Substitutions in a nanobody designed against a Ras association domain-containing protein

The starting design was a 125-residue nanobody, modelled with its CDR loops and part of its framework lying against the strands and adjoining loops of a Ras association domain-containing protein from Obtectomera. All structures and effects on binding described here were computed, and none was measured in an experiment.

Target sequence, possibly a single domain of the protein: MIVRVWCESGAGWAPTHVPVTPHTSCRDVLDCCREPGDEPCLLFSVHPTHGVHVLRDTELPLEVASALGPEVQFVLKYIDGEYK

Starting nanobody: EVQLVESGGGLVQPGGSLRLSCAASRFSPNVQLMYWVRQAPGKGLEWVSEIQVKGGGTKYPDSVKGRFTISRDNAKNTLYLQMNSLRPEDTAVYYCAALEYPNLRNPHEGIKVYRGQGTLVTVSS

A model of the two together, with the target as the first chain:
């Protein structure tokens, strides 16, 4: 199964397609998508009606997608204000 | 643009309490979420609380649930984190943050995170 994550990078925003299993954690997805280094970043779920939520490391992206449905988006954002 | 300034950190004994404050320079109407994160020495960033700007809904991870309470001042410019029953593992730099998200249907357009410089909390005897 594949989850799409909108990832912030030095070049702007780009989708990354992450192959996942039912046991893949949000931490695994974040580590797959982030640029190398120690800049702090978070993974968010974004839904037009359910809003924006921080995803905990132990949450499972396939369970989040099942619970929120097909309009959910996943976003990786660096929290130092702006990414260059 | 929003500037965030944390205060209230310090040294406290295990079992003690602290209240962290986060003053915002102004309110952006597109801020969807305010939250606290912490970074312990040598560790990654850990989310510890969030509050939905609309509706005031709050969430906590199991590691702090029942001990930490996030709140906002009704005057609208200050976020708080009340931390009770503090443990040595709560030692970290605590950051206040705000997520500006102007269009929830276009997740890559106009997203901004504002973060303060952090306030140190040390829990030690």
């Amino acid at each position: 199964m594949i989850v799409r994550v909108w990832c912030e990078s030095g070049a702007g925003w780009a989708p990354t397609h992450v192959p996942v299993t039912p046991h893949t954690s949000c931490r695994d997805v974040l580590d797959c998508c982030r640029e190398p280094g120690d800049e702090p970043c978070l993974l968010f779920s974004v839904h037009p009606t359910h809003g924006v939520h921080v995803l905990r490391d132990t949450e499972l992206p396939l369970e989040v997608a099942s619970a929120l449905g097909p309009e959910v988006q996943f976003v990786l954002k660096y929290i130092d204000g702006e990414y260059k | 643009e929003v500037q965030l300034v944390e205060s209230g950190g310090g040294l406290v004994q295990p079992g003690g309490s602290l209240r962290l404050s986060c003053a915002a320079s102004r309110f952006s109407p597109n801020v969807q979420l305010m939250y606290w994160v912490r970074q312990a020495p040598g560790k990654g960033l850990e989310w510890v609380s969030e509050i939905q700007v609309k509706g005031g809904g709050t969430k906590y991870p199991d590691s702090v649930k029942g001990r930490f309470t996030i709140s906002r001042d009704n005057a609208k410019n200050t976020l708080y984190l009340q931390m009770n029953s503090l443990r040595p593992e709560d030692t970290a730099v605590y950051y206040c943050a705000a997520l500006e998200y102007p269009n929830l249907r276009n997740p890559h357009e106009g997203i901004k995170v504002y973060r303060g410089q952090g306030t140190l909390v040390t829990v030690s005897s």

Residues are numbered sequentially along each chain, not by an antibody scheme. CDR3 covered a largely nonpolar stretch of the target that included W6, W13, F44, V46, P48, V52 and V75. In CDR1, L33 and Y35 lay against target F44, while E50 and Q52 of CDR2 hydrogen-bonded to target H53 and the backbone on either side of it. From the framework, L45 met target P40 and I79, and W47 met target V54 and R56.

The K112→Y substitution in CDR3 was predicted to be tolerated, without improving on the start. Lysine and tyrosine alike only grazed target K77, which suggests that this side chain contributed little. The neighbouring binder residue I111 traded its packing against K77 for a backbone hydrogen bond to it and a contact with target V75. The substitution was not kept.

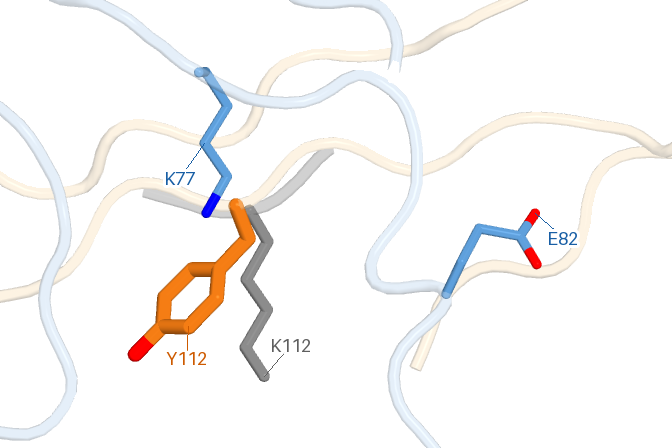
K112→Y, with the old side chain in gray, the new one in orange and target K77 and E82 in blue. Here and below, any dashes link polar atoms that lie close in one sampled model; only those that persist from model to model count as bonds in the text.

With L33→E in CDR1, predicted binding was weaker than for the starting design. Leucine had rested against target F44, and the mutant could not be placed reliably on the target. A charged carboxylate is probably a poor replacement for a hydrocarbon beside this aromatic ring, where it would lose water without an obvious compensating partner.

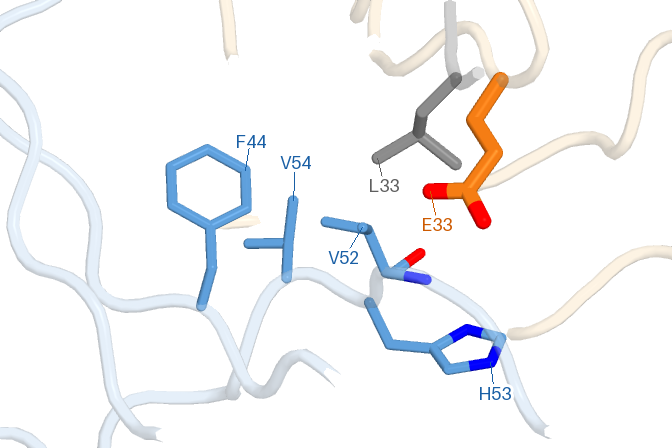
L33→E, shown with target F44, V52, H53 and V54.

Predicted binding was essentially unchanged by I111→W in CDR3. Isoleucine had touched target W13 and K77, whereas tryptophan kept K77, left W13 and reached V46 and V75. Elsewhere, binder K59 gained a hydrogen bond to the backbone of target V54, and binder L104 lost contact with target V46. Gains and losses may have cancelled, and isoleucine was retained.

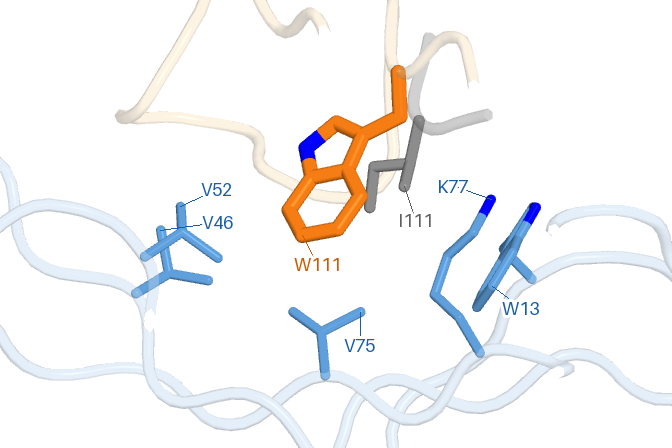
I111→W among target W13, V46, V52, V75 and K77.

The CDR2 mutant Q52→W was less likely to bind, by the model. Glutamine had hydrogen-bonded to the backbone of target V52 and to target H53, against which it also packed. No dependable arrangement emerged for the mutant, but a bulky indole would be unlikely to reproduce the bonds of a slender amide that can both donate and accept.

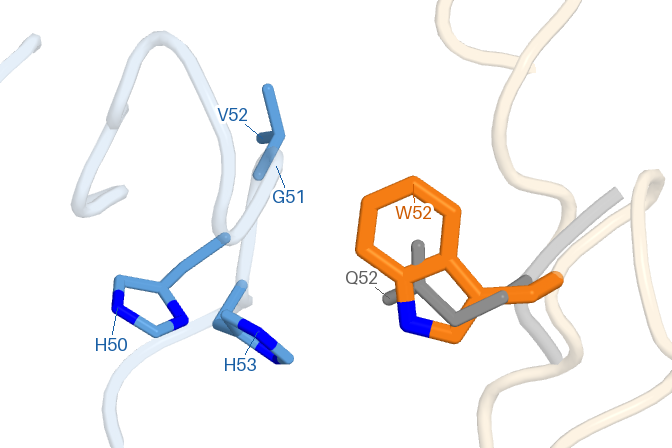
Q52→W with target H50, G51, V52 and H53.

L33→F in CDR1 was predicted to be damaging. The mutant's position on the target was uncertain, so it is unknown whether phenylalanine could keep leucine's contact with target F44. Since both a charged and an aromatic replacement fared worse, the site may depend on the size and shape of leucine as well as its nonpolar character.

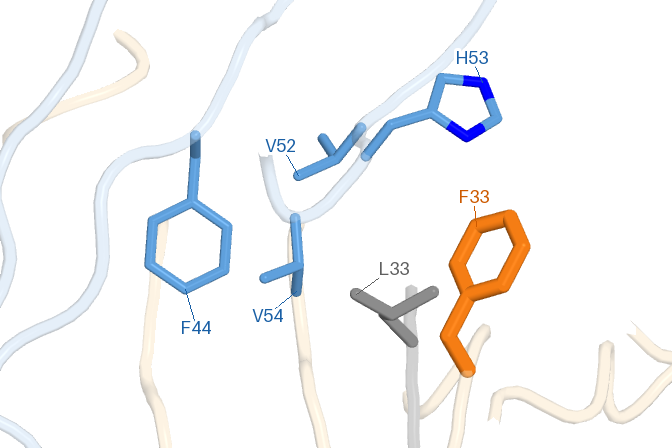
L33→F, shown with target F44, V52, H53 and V54.

The CDR3 substitution L104→I made no appreciable difference to predicted binding and was not adopted. Leucine had lain against target V46 and P48. Its isomer could plausibly serve the same nonpolar patch, but the mutant complex was too uncertain for the contacts to explain the result.

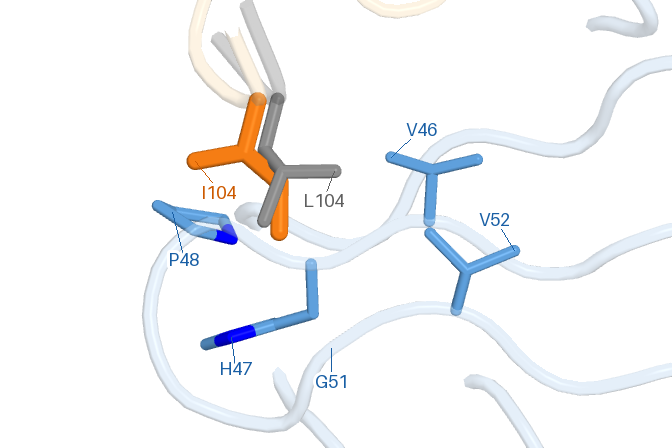
L104→I with target V46, H47, P48, G51 and V52.

Y101→F in CDR3 was predicted to be advantageous, and this mutant replaced the start as the best design so far. Both rings packed against target V46 and V52, while binder Y35 lost its contact with target F44 and binder L99 its contact with target V52. The contacts alone do not account for the gain. One possibility is that a ring without a hydroxyl is easier to bury against valines.

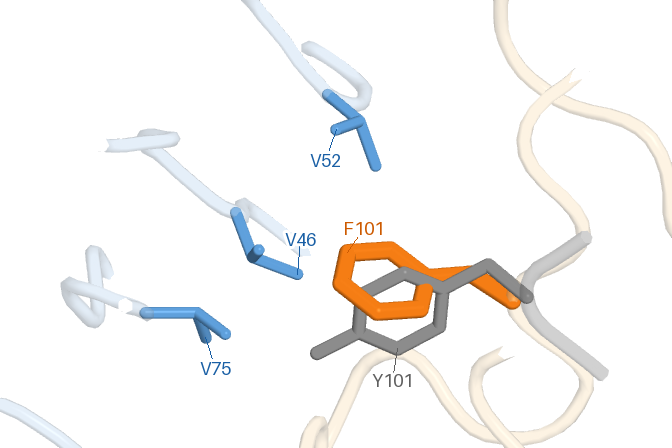
Y101→F beside target V46, V52 and V75.

Adding H108→P in CDR3 made predicted binding stronger, and it was carried forward together with F101. Proline sat against target W6 and W13, as histidine had, and binder L99 regained target V52. Proline rings often stack well on tryptophan, and the restricted backbone may also have helped to hold the loop in a suitable shape.

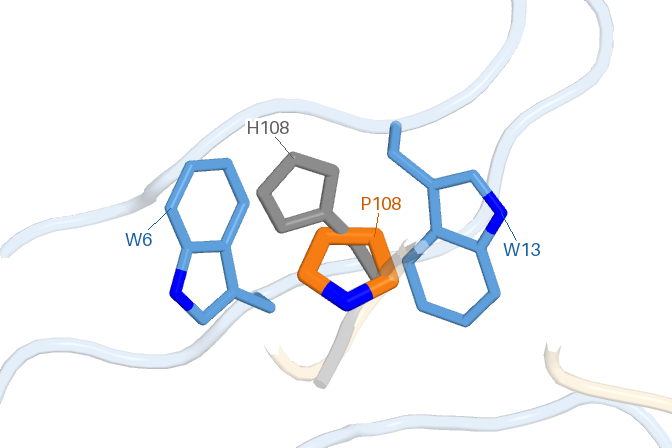
H108→P beside target W6 and W13.

On this background, V113→S in CDR3 was predicted to be neutral. Valine had packed against target K77, whereas serine formed a hydrogen bond with target D80, and binder L99 again lost target V52. The polar contact may have offset the lost packing. With no net gain, valine stayed.

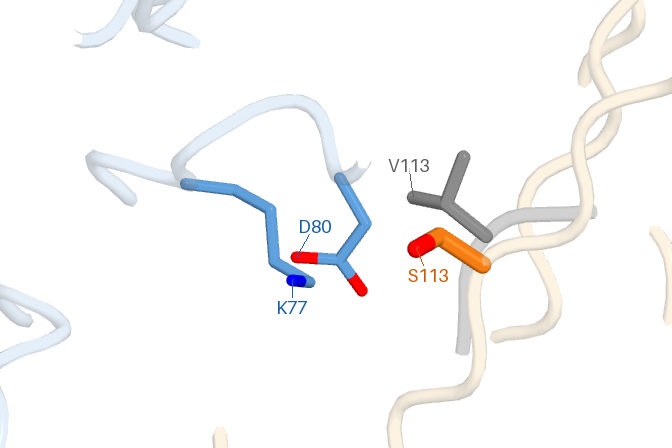
V113→S near target K77 and D80.

The CDR2 mutant E50→D was about as likely to bind, by the model, as the best design so far, and was set aside. The shorter aspartate kept the hydrogen bond to the backbone of target V54 but gave up glutamate's bond and packing with target H53. Binder K59 shifted from the V54 backbone to H53, binder Q52 picked up target G51, and binder F101 lost target V52. Neighbouring side chains thus seemed able to compensate.

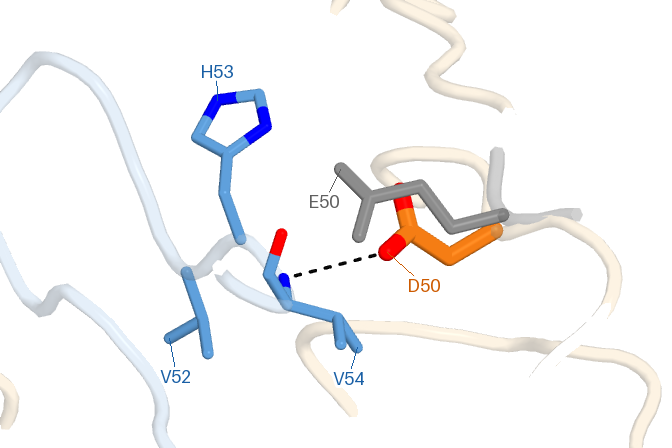
E50→D with target V52, H53 and V54.

K59→F in CDR2 was predicted to be tolerated but brought no benefit, so lysine remained. It had formed a hydrogen bond to the backbone of target V54 and a salt bridge with target E59, while lying close to the like charge of target R56. Phenylalanine made no consistent contact. Relief of that repulsion may have balanced the loss of the attractions.

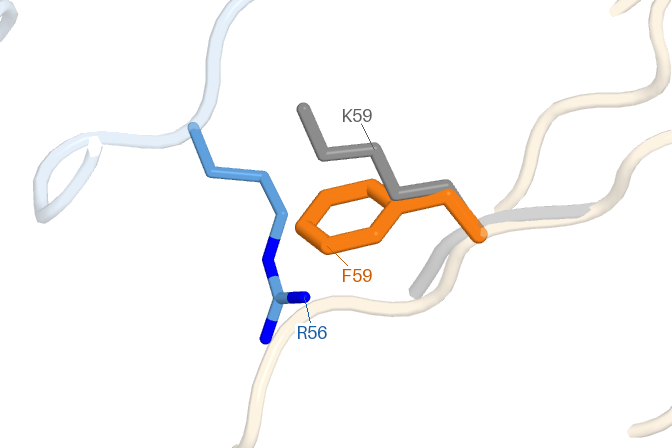
K59→F near target R56, with the old binder laid onto the new pose.

Predicted binding was stronger with L99→S in CDR3, which joined F101 and P108 in the best design so far. Leucine had contacted target F44 and V52, whereas serine only brushed F44. Binder F101 now reached F44, and binder L33 no longer did. The smaller residue may have made room for the two aromatic rings to meet, an indirect benefit that could outweigh its own lost contacts.

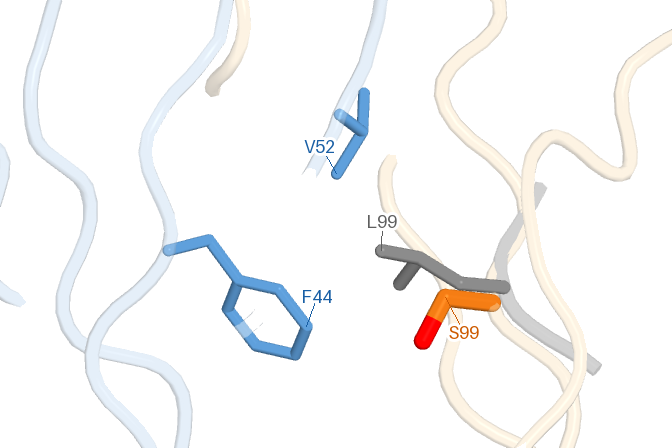
L99→S beside target F44 and V52.

The double mutant E50→S/Y114→E was more likely to bind, by the model, and both substitutions were kept. In CDR2, serine gave up glutamate's hydrogen bonds to target H53 and the V54 backbone, retaining only a glancing contact with V54. In CDR3, tyrosine had scarcely reached target E82, and glutamate had no stable partner. Binder L33 returned to target F44, and binder Q52 gained a hydrogen bond to the backbone of target H50. These adjustments may explain the gain, but neither substitution can be credited alone.

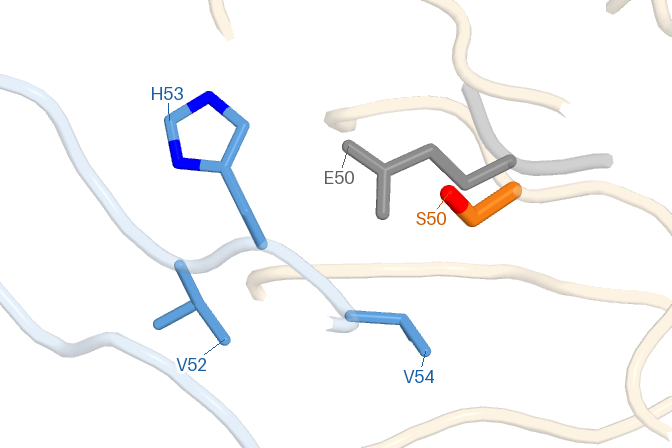
E50→S with target V52, H53 and V54.

S99→V/P107→F, both in CDR3, was predicted to be severely damaging relative to that design. Valine packed against target F44, and phenylalanine kept proline's contacts with target V46, Q73 and V75 while adding W6. However, binder F101 lost F44, and the backbone of binder R105 lost its hydrogen bond to Q73. Valine may have displaced F101, or removing proline may have altered the loop; the two effects could not be separated.

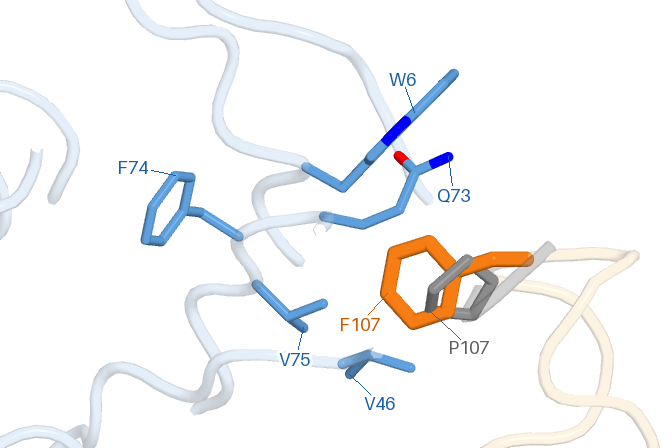
P107→F among target W6, V46, Q73, F74 and V75.

With P107→S/V113→I in CDR3, predicted binding was far weaker, and the nanobody sat differently on the target. Proline's contacts with target V46, Q73 and V75 gave way to a marginal contact between serine and target K77, while binder residue 113 moved from K77 to target V46, G51 and V52. Both mutants lacking P107 fared badly, which is consistent with a role in shaping the loop, although each carried a second substitution.

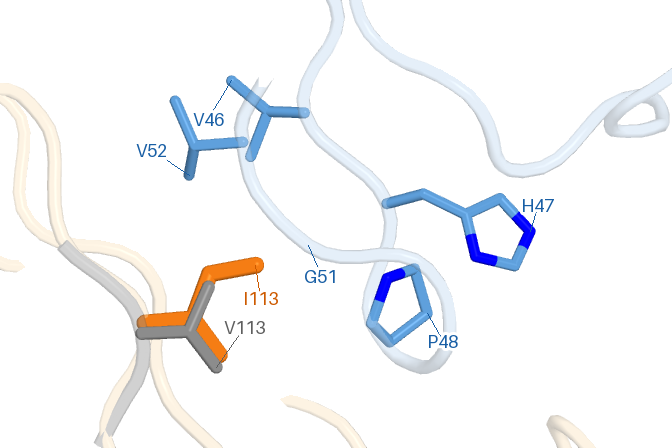
V113→I with target V46, H47, P48, G51 and V52, the old binder laid onto the new pose.

V113→S, now made on the design carrying S50, S99 and E114, left the nanobody much less likely to bind, by the model. Valine had packed against target K77, and no trustworthy placement was found for the mutant. The same substitution had been neutral before those three residues were introduced, so the interface may have come to rely more on this valine.

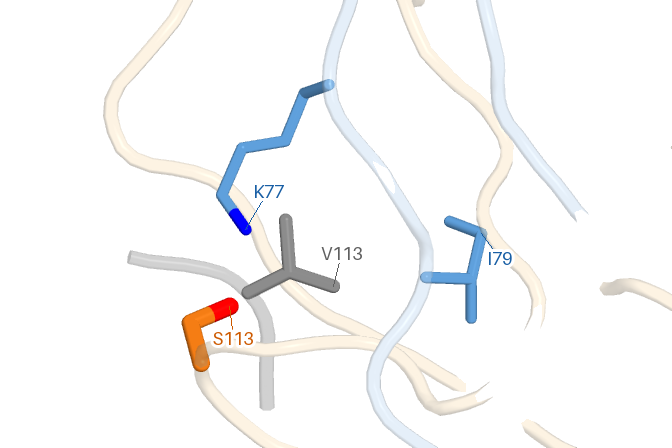
V113→S near target K77 and I79, with the mutant laid onto the earlier design's pose.

The best design overall was E50→S/L99→S/Y101→F/H108→P/Y114→E. Its predicted binding was far stronger than that of the start, and its interface was modelled with confidence.

Final nanobody: EVQLVESGGGLVQPGGSLRLSCAASRFSPNVQLMYWVRQAPGKGLEWVSSIQVKGGGTKYPDSVKGRFTISRDNAKNTLYLQMNSLRPEDTAVYYCAASEFPNLRNPPEGIKVERGQGTLVTVSS

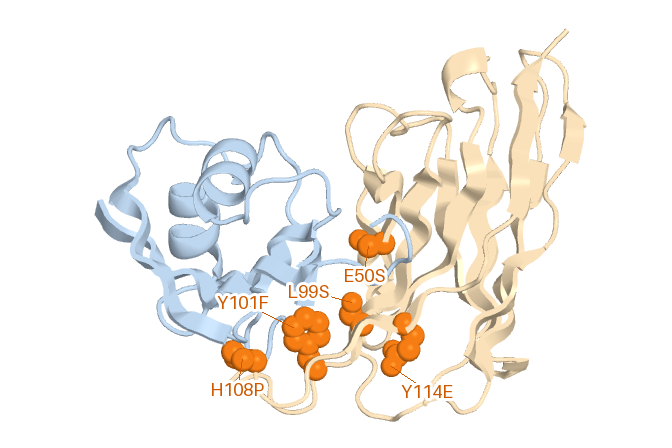
The whole final complex, with the target in pale blue, the binder in pale orange and side chains that differ from the start as orange spheres.

For this target, the predictions favored a binder that fitted nonpolar CDR side chains closely to the exposed strands. Binder F101 covered target F44, V46 and V52, with binder L33 also on F44 and V52 and binder L104 on target V46 and P48. Binder P107 met target V46, Q73 and V75, and binder P108, preferred to histidine, met target W6 and W13. Binder I111 and V113 lay along target K77. Framework L45 and W47 extended the packing, and binder R105 formed a salt bridge with target E71, although these three positions were not varied.

Along target H50 to V54, the predictions favored hydrogen bonding from glutamine at binder position 52, whereas the bonds made by binder E50 and K59 appeared dispensable. Serine was preferred to leucine at binder position 99, and serine at 50 was favored in combination with glutamate at 114. The changes to avoid in the binder, by the model, were glutamate or phenylalanine at 33, tryptophan at 52, serine at 113 in the final background and, less certainly, replacement of P107. A substitution tolerated in one design needed to be reassessed once other positions had changed.